# Mutating an antibody Fv against an XRE family transcriptional regulator

Target, an XRE family transcriptional regulator (possibly one domain): MPGTINLNLIKQLRSKKGFTYGDMASALGLKEPEKYYRREQGKYRFQATELPPLAKKLGIPIEKIFK

Starting Fv, numbered sequentially along each chain: VH: QVQLVQSGAEVKKPGASVKVSCKASGYTFTDDDMNWVRQAPRQGLEWMGMIEPLVGYKRYAQKFKDRVTMTRDTSTSTVYMELSSLRSEDTAVYYCARDYRNDYNESYMDYWGQGTLVTVSS VL: DIVMTQTPLSLSVTPGQPASISCRSSESLDDDDDDTPLYWYLHKPGQPPQLLIYLVSKRLSGVPDRFSGSGSGTDFTLKISRVEAEDVGVYYCMQELKFPATFGGGTKVEIK

In silico complex, binder last:
């Protein structure tokens, strides 16, 4: 699974930091919480431009987002 | 082994409410979303909504939005679906279904509960 | 809501013969940068629905290789290369491109 986004880690970090789907959507420039939810659930892929603000919001280096 | 065990059959009068439970085991309850799907007699499958059990995020089909409430209890690994203002057309078998995400971030409803028959009759 | 239309409504099949089920969506299920969220379920009498095929063509682990899915855009097909007695039931396609998820009306498969 090299190069695959670690969605479980993202979910765990978001939960531990107490961020809602709305907080994450705002951080990525997404208009609705549902758009972030679908990315985190694997129903839609994160866009490349969304990965730097995702890593920043979660407080991890961008390379840690990948399995 | 993944299991979803639902509460038993119920008979209700029009206007009442019903609350169906779905107890999960064999996986980390908070990792995967739970869907509710129903099937009325001689009809197809109908998605009602979902609940994400870690933080309680939920989405309901518009048809049920004003009458359905989905909740969860993480301490018992149980989700609940409550449908109010019951009508005869709500007679159906109600299923919970786990939305599993595999190692490739592909998701699908792989395990379903045994179903709960709710009969609404006057 | 995305409407899913299945044909035929029922099939009566001689054991060992092929079966083919069509599913048509009211709008394209293709997503430019993502997988096509089209799924096939089998609902046997007295059992909960069981997933057979996810993302158009991928067989769930444990599903026999006589089941195959194909299609794109608005047109999708489930094929059973040789129908067996245990394949009896109602088959449903389902989309998850948009909320609400929606199922086709079902195709009942029976043994002749």
């Amino acid at each position: 699974m090299p190069g695959t986004i670690n969605l479980n880690l993202i979910k765990q970090l978001r939960s531990k930091k107490g961020f809602t789907y709305g907080d994450m959507a705002s951080a990525l420039g997404l208009k609705e919480p549902e758009k972030y939810y679908r990315r985190e659930q694997g129903k839609y892929r994160f866009q490349a431009t969304e990965l730097p603000p995702l890593a920043k919001k979660l407080g991890i280096p961008i390379e840690k987002i990948f399995k | 082994q993944v299991q979803l065990v639902q509460s038993g059959a119920e008979v209700k009068k029009p206007g009442a409410s019903v609350k169906v439970s779905c107890k999960a085991s064999g996986y980390t309850f908070t990792d995967d979303d739970m869907n509710w799907v129903r099937q009325a007699p001689r009809q197809g499958l109908e998605w009602m909504g979902m609940i994400e059990p870690l933080v309680g995020y939920k989405r309901y089909a518009q048809k049920f939005k004003d009458r359905v409430t989905m909740t969860r209890d993480t301490s018992t690994s149980t989700v609940y679906m409550e449908l109010s203002s019951l009508r005869s057309e709500d007679t159906a078998v109600y299923y919970c279904a786990r939305d599993y995400r595999n190692d490739y971030n592909e998701s699908y409803m792989d395990y379903w509960g045994q179903g709960t028959l709710v009969t609404v009759s006057s | 809501d995305i409407v899913m239309t299945q044909t035929p409504l029922s099939l009566s099949v001689t054991p060992g013969q092929p079966a083919s089920i069509s599913c048509r969506s009211s709008e394209s299920l293709d997503d430019d940068d993502d997988d096509t969220p089209l799924y096939w379920y089998l609902h046997k009498p007295g059992q909960p629905p069981q997933l057979l095929i996810y993302l158009v063509s991928k067989r769930l682990s444990g599903v026999p290789d006589r089941f195959s899915g194909s299609g794109s855009g608005t047109d999708f097909t489930l094929k059973i290369s040789r129908v067996e007695a245990e394949d009896v039931g109602v088959y449903y396609c389902m989309q998850e491109l948009k909320f609400p998820a929606t199922f086709g009306g079902g195709t009942k498969v029976e043994i002749k």

All structures and binding outcomes here are computational predictions, not measurements.

## Mutant 1

Problem: VL p.Pro37Leu replaces a residue with no stable target contact, and VL p.Leu97Ser one whose backbone hydrogen-bonds to target Arg38. Is predicted binding stronger or weaker?

Solution: Much stronger, and this becomes the parent sequence. VL Leu37 rests against target Lys43, while the VL Ser97 backbone bonds to target Tyr44. Leucine may shelter lysine's hydrocarbon stem, but either mutation could account for the gain.

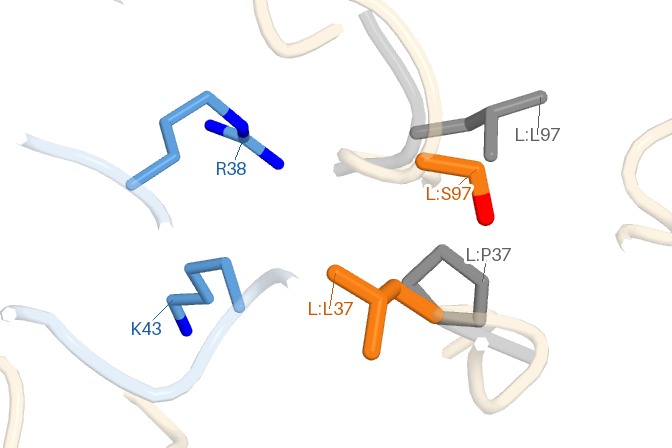
VL p.Pro37Leu and p.Leu97Ser by target Arg38 and Lys43, with old side chains gray, new ones orange and target residues blue. Here and below, any dashes link polar atoms that lie close in one sampled model; the text goes by what most predictions agree on, which may be fewer bonds.

## Mutant 2

Problem: The VH Asp103 backbone hydrogen-bonds to target Lys67. What does p.Asp103Pro do to the modelled interaction?

Solution: Nothing notable; the parent sequence stays. Proline keeps that bond and touches target Met1, suggesting the acidic side chain is dispensable.

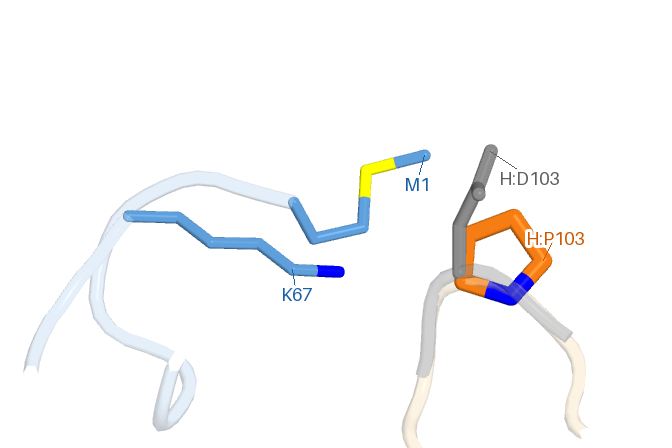
VH p.Asp103Pro by target Met1 and Lys67.

## Mutant 3

Problem: VH Asp32 grazes target Lys11, while VH Arg101 lies against target Leu7 and hydrogen-bonds to Asn8. Are p.Asp32Lys and p.Arg101Tyr together predicted to hold the target more firmly?

Solution: No, far less firmly. No reliable binding arrangement emerges, so contacts cannot show which mutation is responsible.

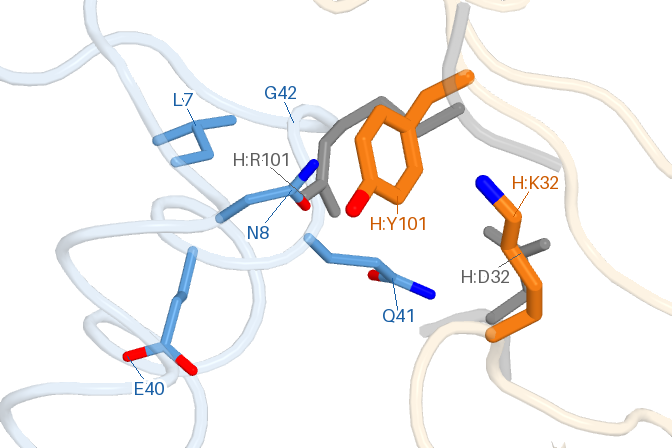
VH p.Asp32Lys and p.Arg101Tyr, overlaid on the parent pose, with target Leu7, Asn8 and Glu40.

## Mutant 4

Problem: VH p.Arg101Gln changes only the arginine that meets target Leu7 and Asn8. Is it favourable or unfavourable for predicted binding?

Solution: Unfavourable. Glutamine still touches target Leu7 and bonds to the backbone of Glu40 and Gln41, but loses Asn8. Arginine's reach or charge probably matters.

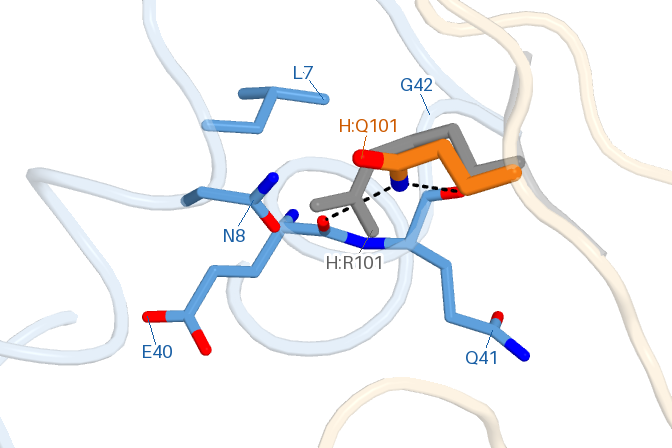
VH p.Arg101Gln by target Leu7, Asn8, Glu40 and Gln41.

## Mutant 5

Problem: VH Arg101 and Asn105 both touch target Leu7, bonding respectively to its Asn8 and its Ile5 backbone. With p.Arg101His and p.Asn105Trp, is computed binding stronger or weaker?

Solution: Much weaker. Histidine retains target Leu7 and Asn8, while tryptophan loses the Ile5 bond and spreads across target Ile5, Gly42, Tyr44 and Arg45. Added bulk, the lost bond or the lost charge could each contribute.

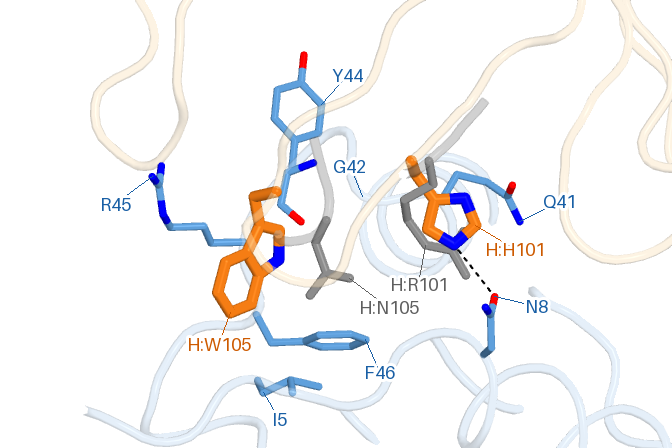
VH p.Arg101His and p.Asn105Trp by target Ile5, Asn8, Gln41 and Tyr44.

## Mutant 6

Problem: VH Asp99 bonds to target Gln41 and salt-bridges Lys43; VH Arg101 meets target Leu7 and Asn8. What do p.Asp99Ser and p.Arg101Ser do to the predicted interaction?

Solution: They loosen it greatly, leaving no trustworthy model of the complex. Two short, neutral serines presumably cannot replace these charged side chains.

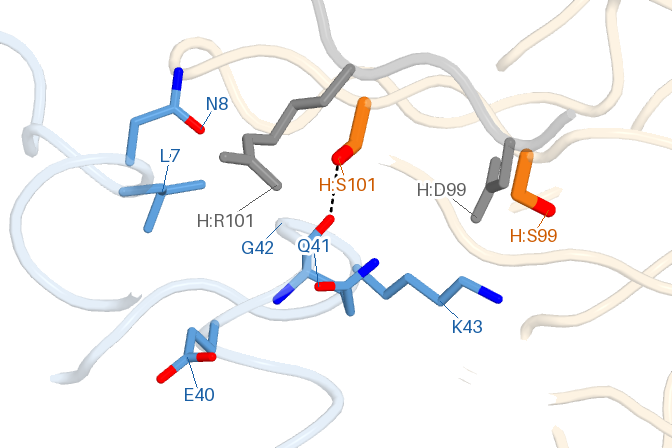
VH p.Asp99Ser and p.Arg101Ser by target Leu7, Asn8, Gln41 and Lys43.

## Mutant 7

Problem: VH Glu52 salt-bridges target Lys11 and touches Tyr37. Does p.Glu52Pro leave the target more firmly bound in the model?

Solution: No, far less firmly. Proline finds no lasting contact, the Fv shifts, and VH Thr30 and Asp31 lose their backbone bonds to target Lys11. Losing the acid may release that lysine, and proline may also distort the loop.

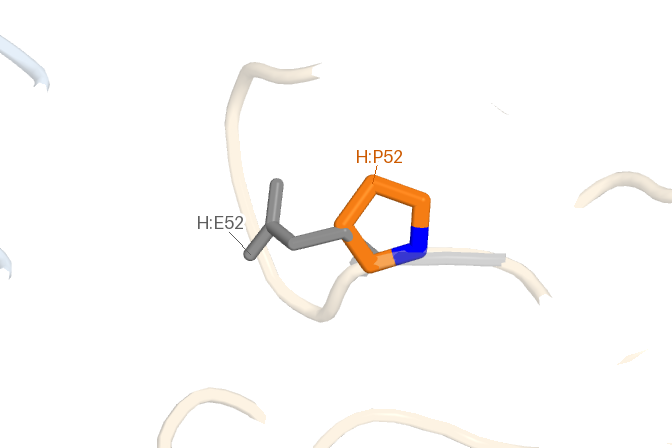
VH p.Glu52Pro, with the parent overlaid on the new pose.

## Mutant 8

Problem: VL Leu37 rests against target Lys43. Is p.Leu37Tyr favourable or unfavourable for computed binding?

Solution: Unfavourable. Tyrosine keeps that contact and bonds to the backbone of target Lys43 and Tyr44, but VH Ser107 and VL Ser97 each lose a hydrogen bond. The larger ring may crowd this spot.

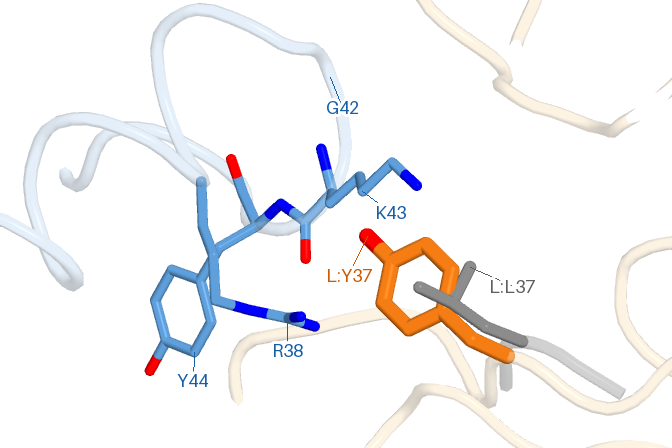
VL p.Leu37Tyr by target Arg38, Lys43 and Tyr44.

## Mutant 9

Problem: VH Asp33 hydrogen-bonds to target Tyr37 and Gln41; VH Arg101 meets target Leu7 and Asn8. With p.Asp33Ile and p.Arg101Ser, is expected binding stronger or weaker?

Solution: Weaker. The Fv shifts, isoleucine merely touches target Gln41, and serine bonds to the target's Gly42 backbone. Lost polar contacts at either position are a plausible cause.

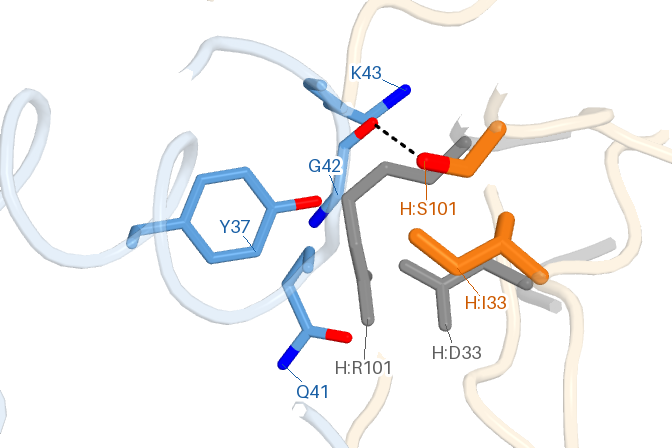
VH p.Asp33Ile and p.Arg101Ser by target Tyr37, Gln41 and Gly42, with the parent overlaid on the new pose.

## Mutant 10

Problem: VH Tyr104 only brushes target Met1. What does p.Tyr104Phe do to the predicted interaction?

Solution: Nothing notable; the interaction holds and the parent sequence stays. Phenylalanine settles against target Met1, so the hydroxyl seems unimportant.

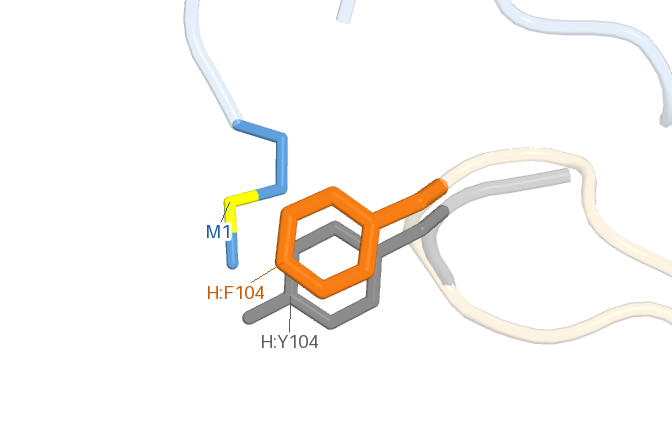
VH p.Tyr104Phe by target Met1.

## Mutant 11

Problem: VL Lys98 makes no consistent target contact. Is p.Lys98Met predicted to hold the target more firmly than the parent sequence does?

Solution: No, less firmly. Methionine makes no consistent contact either, so direct contacts do not explain this. The effect may be indirect: among other losses, VH Asp33 no longer bonds to target Gln41.

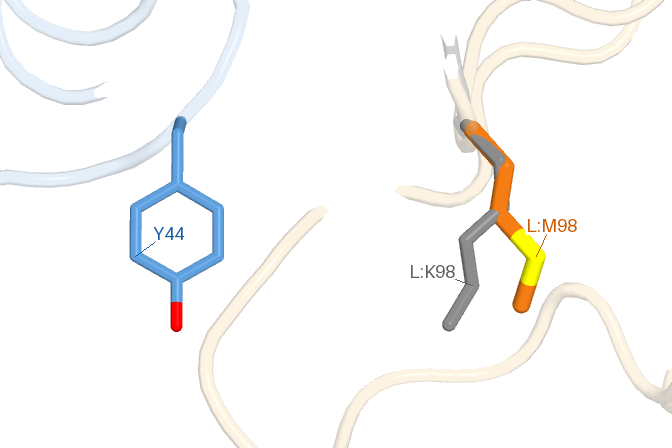
VL p.Lys98Met by target Tyr44.

## Mutant 12

Problem: VH Ser107 nestles against target Lys43, hydrogen-bonding through both backbone and side chain. Is p.Ser107Trp favourable or unfavourable for modelled binding?

Solution: Strongly unfavourable. The Fv cannot be placed with confidence, perhaps because tryptophan is too large for the space beside the lysine.

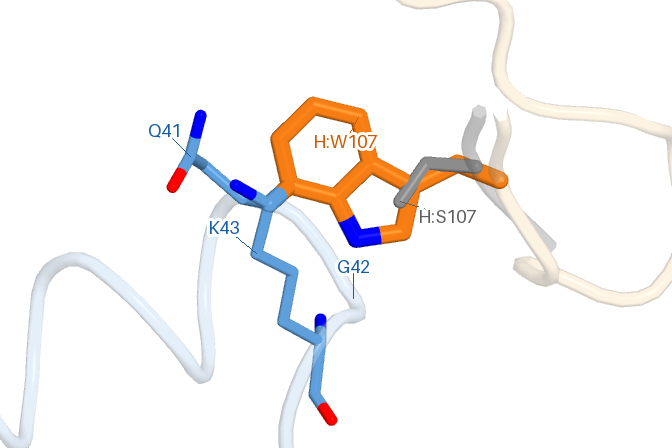
VH p.Ser107Trp by target Gln41, Gly42 and Lys43.

## Mutant 13

Problem: VL Glu96 salt-bridges target Lys43, and its backbone bonds to target Arg38. With p.Glu96Asp, is predicted binding stronger or weaker?

Solution: Stronger, and this becomes the parent sequence. Aspartate keeps both contacts and adds a salt bridge to target Arg38. The shorter acid apparently serves both positive charges, outweighing hydrogen bonds lost by VH Ser107 and VL Ser97.

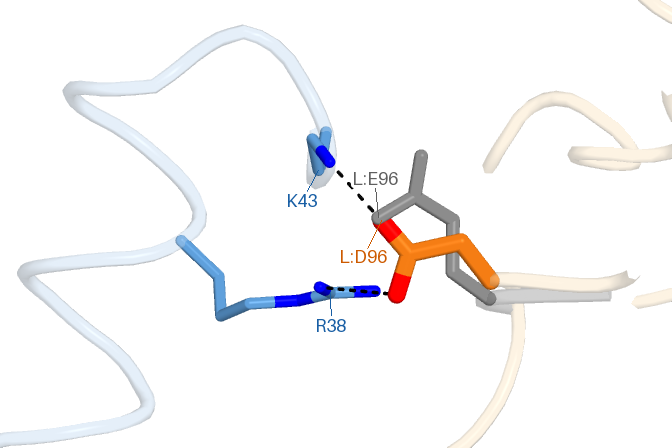
VL p.Glu96Asp by target Arg38 and Lys43.

## Mutant 14

Problem: VH Tyr57 lies against target Tyr21 and Tyr37 and hydrogen-bonds to Glu34. VH Asn105 touches target Leu7 and bonds to the Ile5 backbone. What do p.Tyr57Phe and p.Asn105Gly do to the computed interaction?

Solution: They loosen it greatly, and the Fv shifts. Phenylalanine keeps only the aromatic contacts, while glycine just skims target Gly42 through Arg45. Either missing hydrogen bond, or a floppier loop, could be responsible.

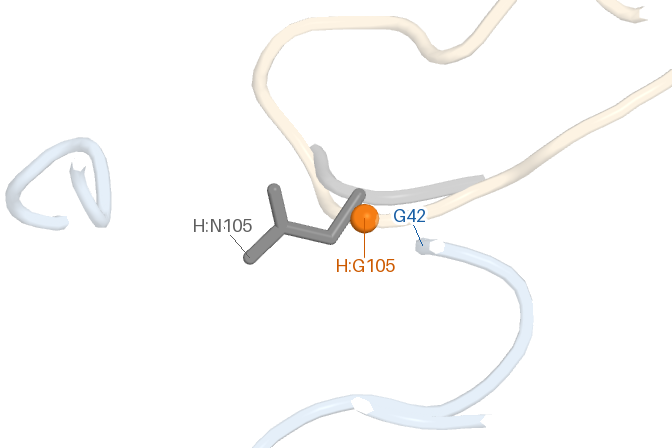
VH p.Asn105Gly by target Gly42, with the parent overlaid on the new pose.

## Mutant 15

Problem: VH p.Tyr57Phe alters the partner of target Tyr21, Glu34 and Tyr37, and VL p.Leu37Pro reverts a residue touching target Lys43. Is the target predicted to be held more firmly?

Solution: No, far less firmly. Proline still touches target Lys43 and phenylalanine both target tyrosines, but the Glu34 bond disappears. Both VH Phe57 mutants fare poorly, hinting that the hydroxyl matters, though neither isolates it.

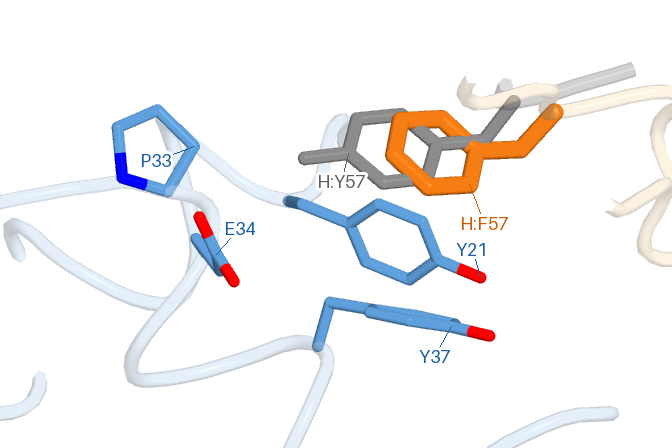
VH p.Tyr57Phe by target Tyr21, Glu34 and Tyr37.

## What does this target want from a binder?

Mutant 13 is the best design, carrying VL p.Pro37Leu, p.Glu96Asp and p.Leu97Ser. It is predicted to bind far better than the starting Fv, with moderate confidence in the modelled interface.

Final sequence: VH: QVQLVQSGAEVKKPGASVKVSCKASGYTFTDDDMNWVRQAPRQGLEWMGMIEPLVGYKRYAQKFKDRVTMTRDTSTSTVYMELSSLRSEDTAVYYCARDYRNDYNESYMDYWGQGTLVTVSS VL: DIVMTQTPLSLSVTPGQPASISCRSSESLDDDDDDTLLYWYLHKPGQPPQLLIYLVSKRLSGVPDRFSGSGSGTDFTLKISRVEAEDVGVYYCMQDSKFPATFGGGTKVEIK

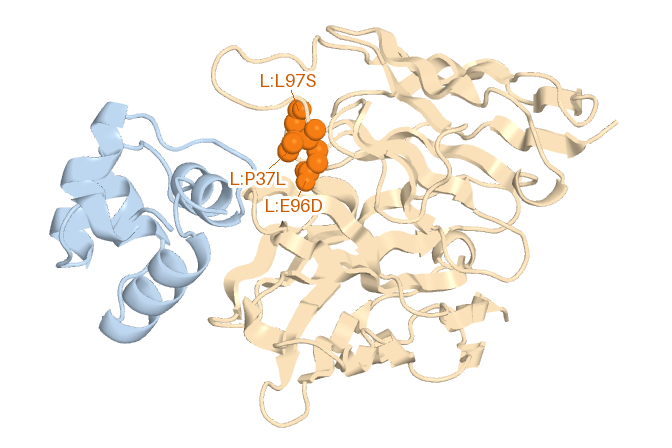
The final complex, with the target pale blue, the binder pale orange and side chains changed from the start as orange spheres.

The predictions favour acids facing the target's positive charges: VH Glu52 at target Lys11, VH Asp99 at Lys43, and the short VL Asp96 at both Arg38 and Lys43. Beside target Lys43, they favour a small serine at VH 107 and leucine at VL 37, whose gain came together with VL Ser97.

They also favour VH Arg101 against target Leu7 and Asn8. Paired mutations suggest, less certainly, keeping the hydrogen-bonding side chains of VH Asp33, Tyr57 and Asn105.

VH 103 tolerates proline and VH 104 phenylalanine. The models discourage large aromatic rings beside target Lys43, proline at VH 52, replacing VH Arg101, and assuming that a residue without steady contacts, such as VL Lys98, is free to change.